# Reshaping a nanobody loop against a PH domain-containing protein

The starting design was a nanobody (VHH) that rested its CDR3 loop against a PH domain-containing protein from Eupercaria. The target sequence may represent just one domain of that protein.

Target: MSKLDEHGKWRKHWFVLCDTSLRYYRDIEAEELNDLDGEIDLASCVNVSDCEVEKNYGLQIQTKRAVFTLSAMTSRIQRNWVKLLKQAIQYNLQ

Starting binder: QVQLVESGGGLAKPGGSLRLSCVATGTFDSIKNAGWYRQAPGKDRELVAEITSGGSTNYADSVKGRFTISRDDAKNAVYLQMSDLKSEDTAVYYCNIVAVFIGDDYKIERNYWGQGTRVTVSS

A model of the two together, with the target as the first chain:
Amino acid sequence: MSKLDEHGKWRKHWFVLCDTSLRYYRDIEAEELNDLDGEIDLASCVNVSDCEVEKNYGLQIQTKRAVFTLSAMTSRIQRNWVKLLKQAIQYNLQ
Amino acid sequence: QVQLVESGGGLAKPGGSLRLSCVATGTFDSIKNAGWYRQAPGKDRELVAEITSGGSTNYADSVKGRFTISRDDAKNAVYLQMSDLKSEDTAVYYCNIVAVFIGDDYKIERNYWGQGTRVTVSS
Repeated sequence: MSKLDEHGKWRKHWFVLCDTSLRYYRDIEAEELNDLDGEIDLASCVNVSDCEVEKNYGLQIQTKRAVFTLSAMTSRIQRNWVKLLKQAIQYNLQ
Repeated sequence: QVQLVESGGGLAKPGGSLRLSCVATGTFDSIKNAGWYRQAPGKDRELVAEITSGGSTNYADSVKGRFTISRDDAKNAVYLQMSDLKSEDTAVYYCNIVAVFIGDDYKIERNYWGQGTRVTVSS
């Protein structure tokens, strides 16, 4: 999956969904080295939704402080991520 | 999705030994980190020992040299060998694992906890 960075560019990442965060790394090797590209705090997430993007299949993660825009290569991958993230937000609301 | 079954607790005398076992069952790809925690009456839960997927271990100062954590990935099991037991080791011991689930283009890591097994050390 890819993420829109602060400069408006799409960057491909390897995403690891944890109990309270969505971590992203340049690739699997970066994860093995604990070389984190960034982290989204799921405890602060208020919503996950589909969104229109120029190419591919978009979704947005809305937190108390920021909105993160992601894209997937297929509709199936995008729908699966929205489902996973909605489930993770529910766990953090308990 | 994942269930932990703890065993091996019970009553011991000072200087005695016990071996705790924790077996993870369910659908998951691997165990990343695993550990044992304990909670004595009126106290907070504390780390006792932990072990990584690579085999690195970490122990609380109060148990170093007396307790040994190990894992058997073929059985999805985590063990705590307790030796030279002391009355202050009396607590409910909890197994914790981080289970890994691998998808097409992502990974999920989730913490799971056992129900606890009681260890009592008394003369």

All structures and binding effects here were computed, and none was measured. Numbering is sequential along each chain, not an antibody scheme. Residues numbered 100 or higher are the binder's, and all others named are the target's.

The binder's Lys107 and Glu109 paired their backbones with a target strand at Leu17, while Tyr106 leaned on a helix. Salt bridges joined Asp104 to the target's Arg76, Lys107 to Glu31, and Arg110 to Asp19. Each new design was made from the working design, the best so far, and compared with it.

## Tyr106Ile and Arg110Trp

Tyr106 hydrogen-bonded to the target's Asn80 and touched Trp81 and Leu84, while Arg110 paired with Asp19. Carrying both swaps, the binder was predicted to attach more firmly, and it became the working design.

Ile106 packed against the same helix residues, and Trp110 spread across Cys18, Asp19, Ala88 and Tyr91. Asp105 gained a backbone hydrogen bond to Trp81, while Lys107 lost one to Phe15. Broader nonpolar contact probably outweighed the lost polar bonds, though neither swap was tested alone.

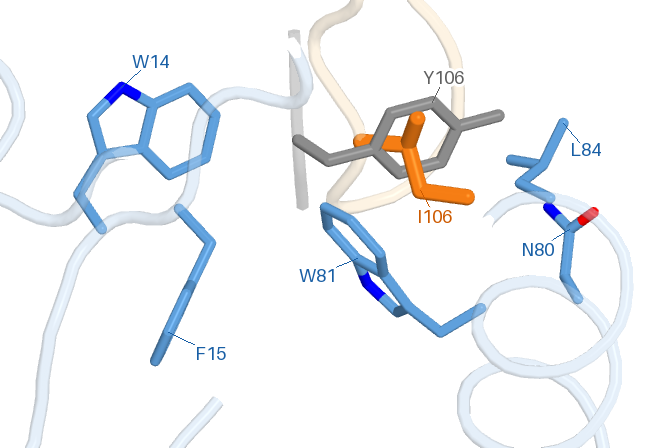
Tyr106Ile near Asn80, Trp81 and Leu84, with the old side chain gray, the new one orange and target residues blue. Throughout, dashed lines are the polar contacts of just the one model drawn; a bond that most other predictions lack is treated as absent in the text.

## Ile106Arg and Asn111Tyr

Ile106 lay against the helix, and Asn111 hydrogen-bonded to Asp19 in a target loop. For predicted binding, these swaps were very harmful. No reliable pose emerged, so contacts offered no explanation, and both were dropped.

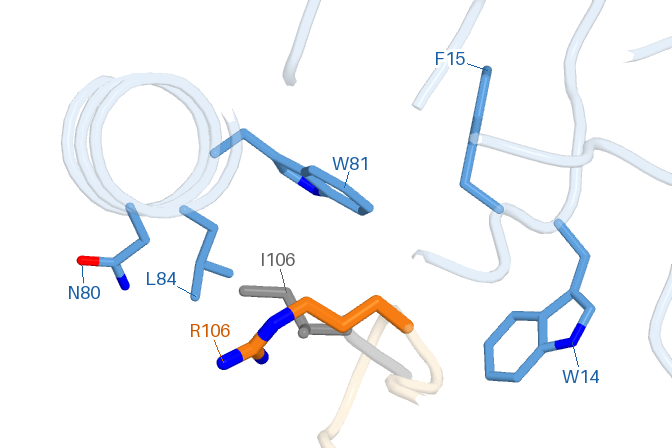
Ile106Arg beside the target's Asn80, Trp81 and Leu84.

## Asn111Phe

Here Asn111, the partner of Asp19, changed alone. The binder bearing phenylalanine was expected to stick far worse than the working design. It could not be placed with confidence, and Asn111 stayed. A bulky ring with no hydrogen-bond donor probably suited the acidic loop poorly.

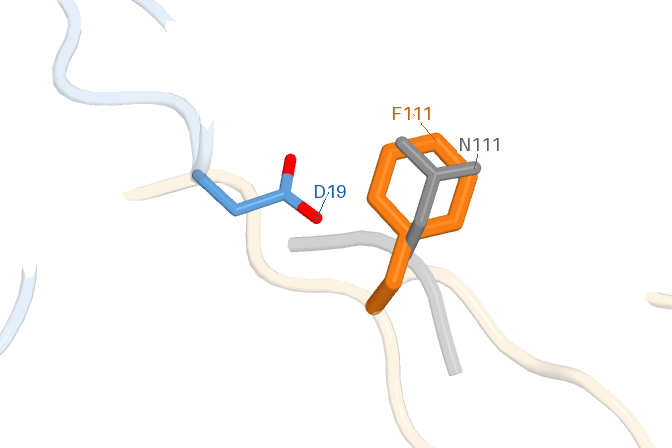
Asn111Phe beside the target's Asp19.

## Ile106Ser and Asn111Ser

Serine replaced both Ile106, on the helix, and Asn111, at Asp19. The binder was predicted to attach with about equal firmness, so the working design stood.

Ser106 touched Phe15 and Trp81, and Ser111 hydrogen-bonded to Asp19 through backbone and side chain. A small hydroxyl group seemed acceptable at 111, although opposing effects could have cancelled.

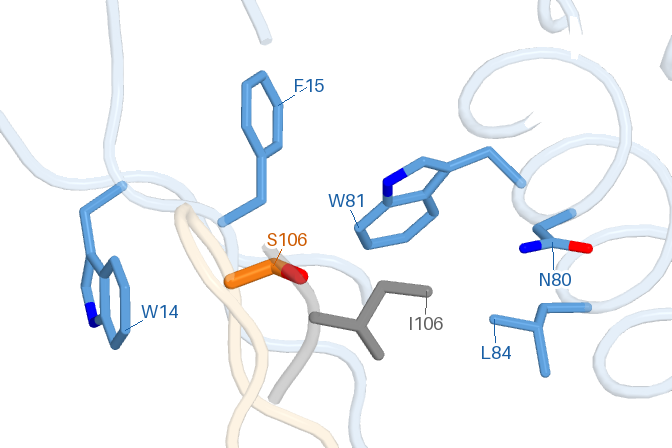
Ile106Ser near the target's Phe15, Trp81 and Leu84.

## Ile108Met and Asn111Leu

Ile108 touched the strand's Leu17 and the helix's Leu84, while Asn111 held Asp19. These swaps hurt modelled binding and were not kept.

Met108 reached both leucines, but Leu111 only grazed Asp19. Glu109 gained a backbone bond with Asp19, and Asp105 lost its bond to Trp81. Leucine's lack of a polar group may have contributed.

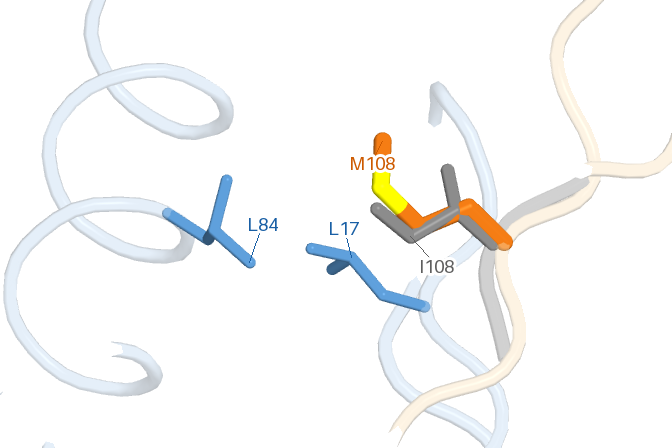
Ile108Met with the target's Leu17 and Leu84.

## Asp105Leu and Asn111Tyr

Asp105 touched Ile77 and bonded through its backbone to Trp81, and Asn111 engaged Asp19. The binder bearing these swaps was predicted to stick far worse and was set aside. It found no dependable pose, as with the earlier aromatics at 111, so the effect of Leu105 remained unclear.

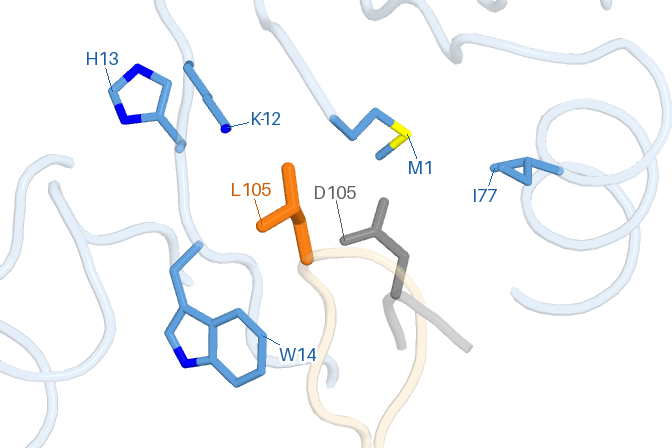
Asp105Leu near the target's Met1, Trp14 and Ile77.

## Ile108Val and Glu109Gly

Ile108 contacted Leu17 and Leu84. Glu109 lay on Val16 and paired with Leu17, close to the like-charged Glu31. Carrying both swaps, the binder was expected to attach much less firmly, and neither was retained.

No trustworthy pose was available to explain this. Glycine may have loosened the backbone pairing, outweighing any relief from charge repulsion.

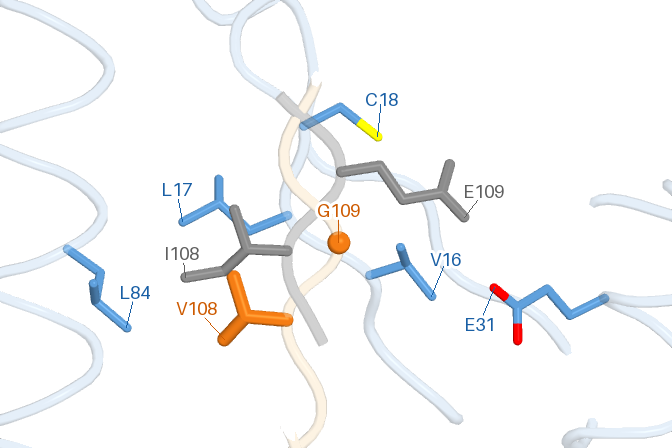
Ile108Val and Glu109Gly near the target's Val16, Leu17, Glu31 and Leu84.

## Asp105Pro and Ile108Val

Asp105 met Ile77 and Trp81, while Ile108 spanned the two target leucines. For computed binding, the swaps were harmful, and they were discarded.

Pro105 kept Ile77 but lost the Trp81 bond, Val108 no longer reached Leu84, and Asp104 lost its salt bridge. Proline may have bent the loop, and valine may have been too short.

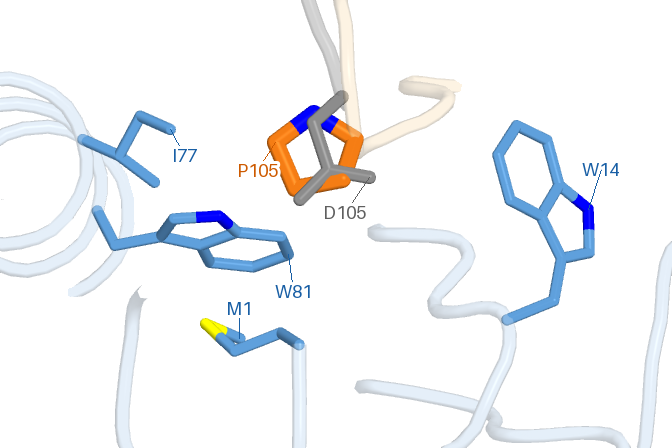
Asp105Pro near the target's Ile77 and Trp81.

## Glu109Phe and Trp110Leu

Glu109 ran along the strand, and Trp110 covered Cys18, Asp19, Ala88 and Tyr91. This binder was predicted to stick worse than the working design, which stayed.

Phe109 preserved the backbone pairing and touched Val16 and Cys18, but Leu110 merely brushed Tyr91. Hydrogen bonds rearranged around Asp104 and Asp105, and Ile106 left Asn80 and Leu84. Losing tryptophan's broad face was a plausible, unisolated cause.

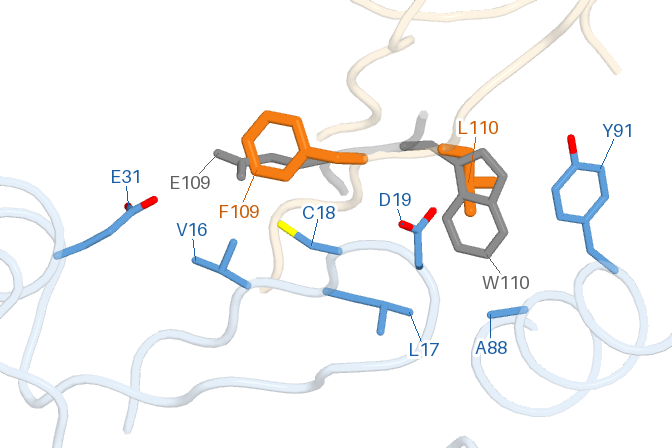
Glu109Phe and Trp110Leu near the target's Val16, Cys18, Ala88 and Tyr91.

## Ile108Met and Asn111His

Ile108 sat against Leu17 and Leu84, and Asn111 against Asp19. With these swaps, modelled attachment was less firm, and neither went forward.

Met108 kept both leucine contacts, and His111 hydrogen-bonded to Asp19. As in the earlier methionine design, Glu109 gained a backbone bond with Asp19 and Asp105 lost its Trp81 bond, hinting that Met108 shifted the loop.

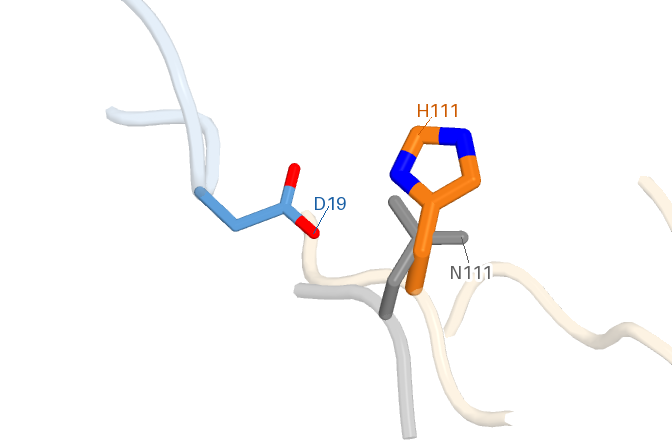
Asn111His beside the target's Asp19.

## Ile108Trp

Ile108, lodged by Leu17 and Leu84, changed alone. The swap was very harmful to predicted binding and was rejected. Trp108 touched the same leucines, so contacts did not explain the loss, though the ring may have been too large to fit comfortably.

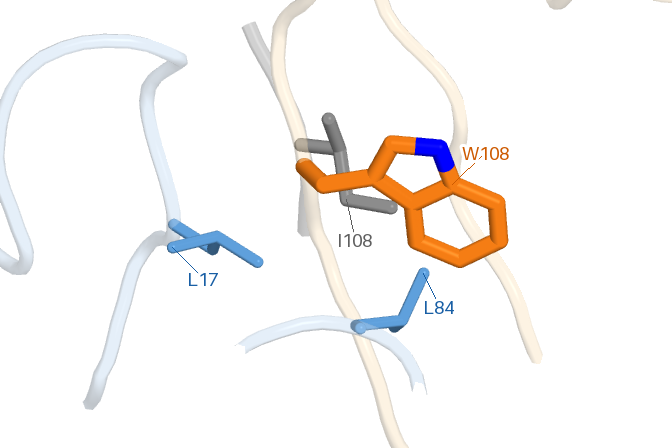
Ile108Trp with the target's Leu17 and Leu84.

## Asp105Ala and Ile106Tyr

Asp105 contacted Ile77 and Trp81, and Ile106 touched Asn80, Trp81 and Leu84. The binder bearing alanine and the original tyrosine was expected to stick worse, leaving the working design unchanged.

Ala105 kept only Ile77, while Tyr106 met Trp81 and Leu84 but not Asn80. Either loss could have mattered.

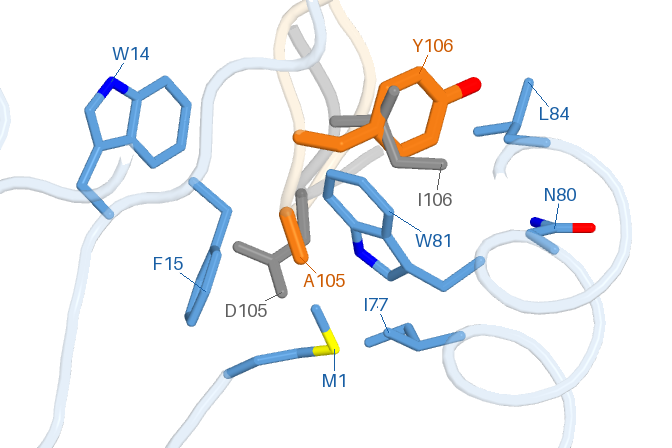
Asp105Ala and Ile106Tyr near the target's Ile77, Asn80, Trp81 and Leu84.

## Val100Ile and Asp104Glu

Val100 had no lasting contact with the target, whereas Asp104 formed a salt bridge with Arg76. Carrying both swaps, the binder was predicted to attach more firmly, and both entered the working design.

Glu104 kept the bridge and reached Ile77. Asp105 gained a hydrogen bond to the backbone of Met1, while Ile106 lost touch with Asn80. Glutamate's extra length may have helped, although Ile100, still without steady contact, could have acted indirectly.

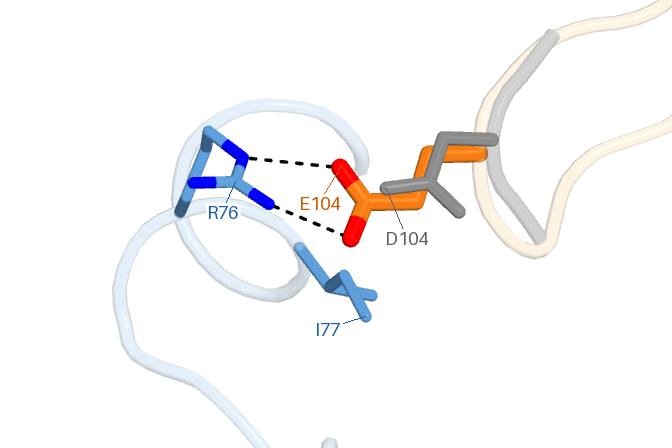
Asp104Glu with the target's Arg76 and Ile77.

## Asp105Tyr

Asp105 now bonded to Met1 and Trp81 and rested on Ile77. For modelled binding, the swap was detrimental, so aspartate stayed.

Tyr105 retained only Ile77, and Glu104 lost its contact there. Ile106 and Lys107 gained strand contacts, but these apparently did not compensate for the missing hydrogen bonds.

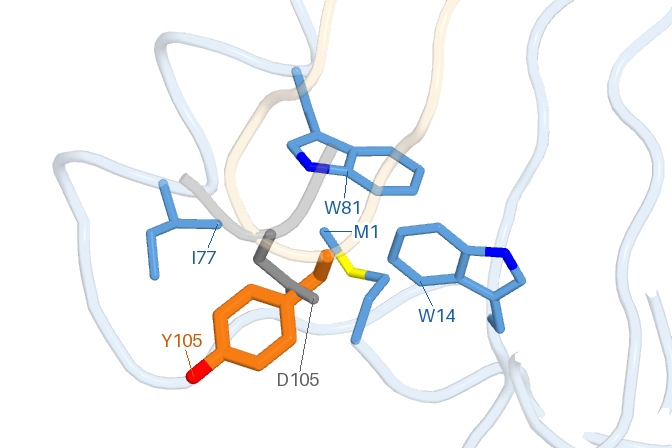
Asp105Tyr near the target's Met1, Ile77 and Trp81.

## Asn111Thr

Asn111 pressed against Asp19 and bonded to it through backbone and side chain. The binder bearing threonine was predicted to stick better, and it became the working design.

Thr111 preserved the hydrogen bonding with less packing, so contacts alone did not explain the gain. Its short, branched side chain may have held the hydroxyl in a favorable position.

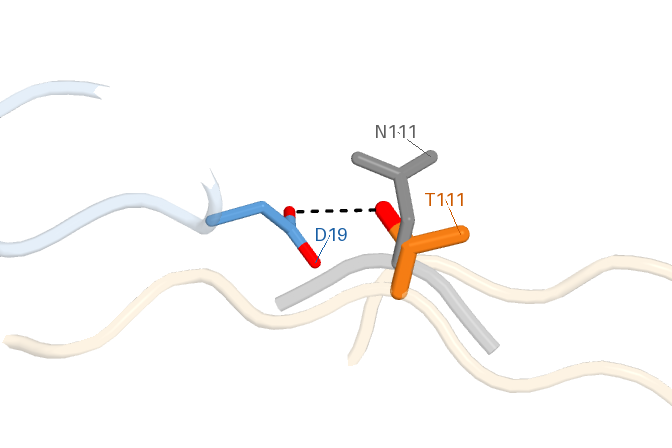
Asn111Thr beside the target's Asp19.

## Lys107Val and Glu109Val

Both original residues touched Val16 and paired with Leu17, and Lys107 also met Trp14 and formed a salt bridge with Glu31. Carrying the valines, the binder was expected to attach far less firmly, and they were dropped.

No convincing pose formed. Valine generally suits strands, but perhaps could not replace lysine's reach and charge.

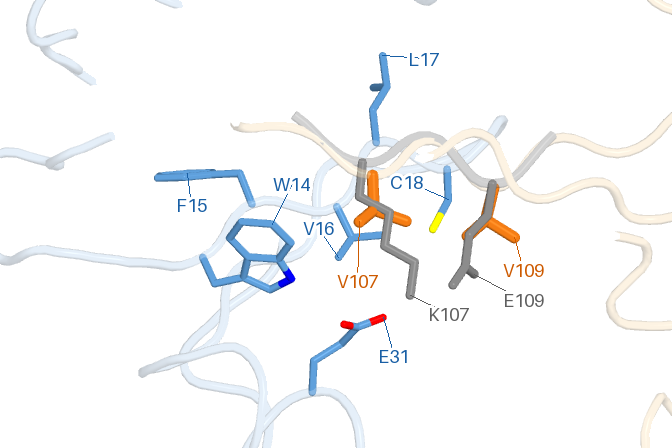
Lys107Val and Glu109Val near the target's Trp14, Val16, Leu17 and Glu31.

## What this target wants from a binder

The best design combined Val100Ile, Asp104Glu, Tyr106Ile, Arg110Trp and Asn111Thr. It was predicted to bind far better than the start, with a confidently modelled interface.

Final binder: QVQLVESGGGLAKPGGSLRLSCVATGTFDSIKNAGWYRQAPGKDRELVAEITSGGSTNYADSVKGRFTISRDDAKNAVYLQMSDLKSEDTAVYYCNIVAIFIGEDIKIEWTYWGQGTRVTVSS

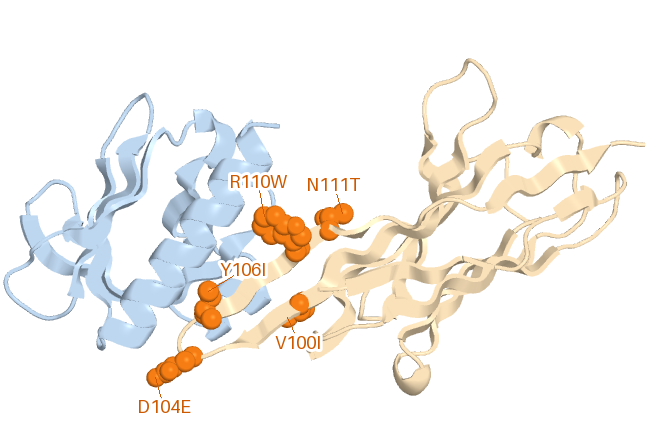
The final complex, with the target pale blue, the binder pale orange and side chains that differ from the start as orange spheres.

Binder positions 104 to 111 carried the interface. At its center, the predictions favored keeping Lys107 and Glu109 paired with the target's Leu17, with the lysine facing Glu31 and a medium-sized, nonpolar Ile108 spanning Leu17 and Leu84. On one side they favored glutamate at 104 for Arg76, aspartate at 105 for Met1, and isoleucine at 106 against Trp81 and Leu84. On the other they favored a broad tryptophan at 110 over Ala88 and Tyr91, and a small hydrogen-bond donor at 111, preferably threonine, for Asp19.

Single swaps argued most directly against large aromatics at 105, 108 and 111. Paired swaps argued more tentatively against shrinking Ile108 or Trp110, or replacing Lys107 or Glu109.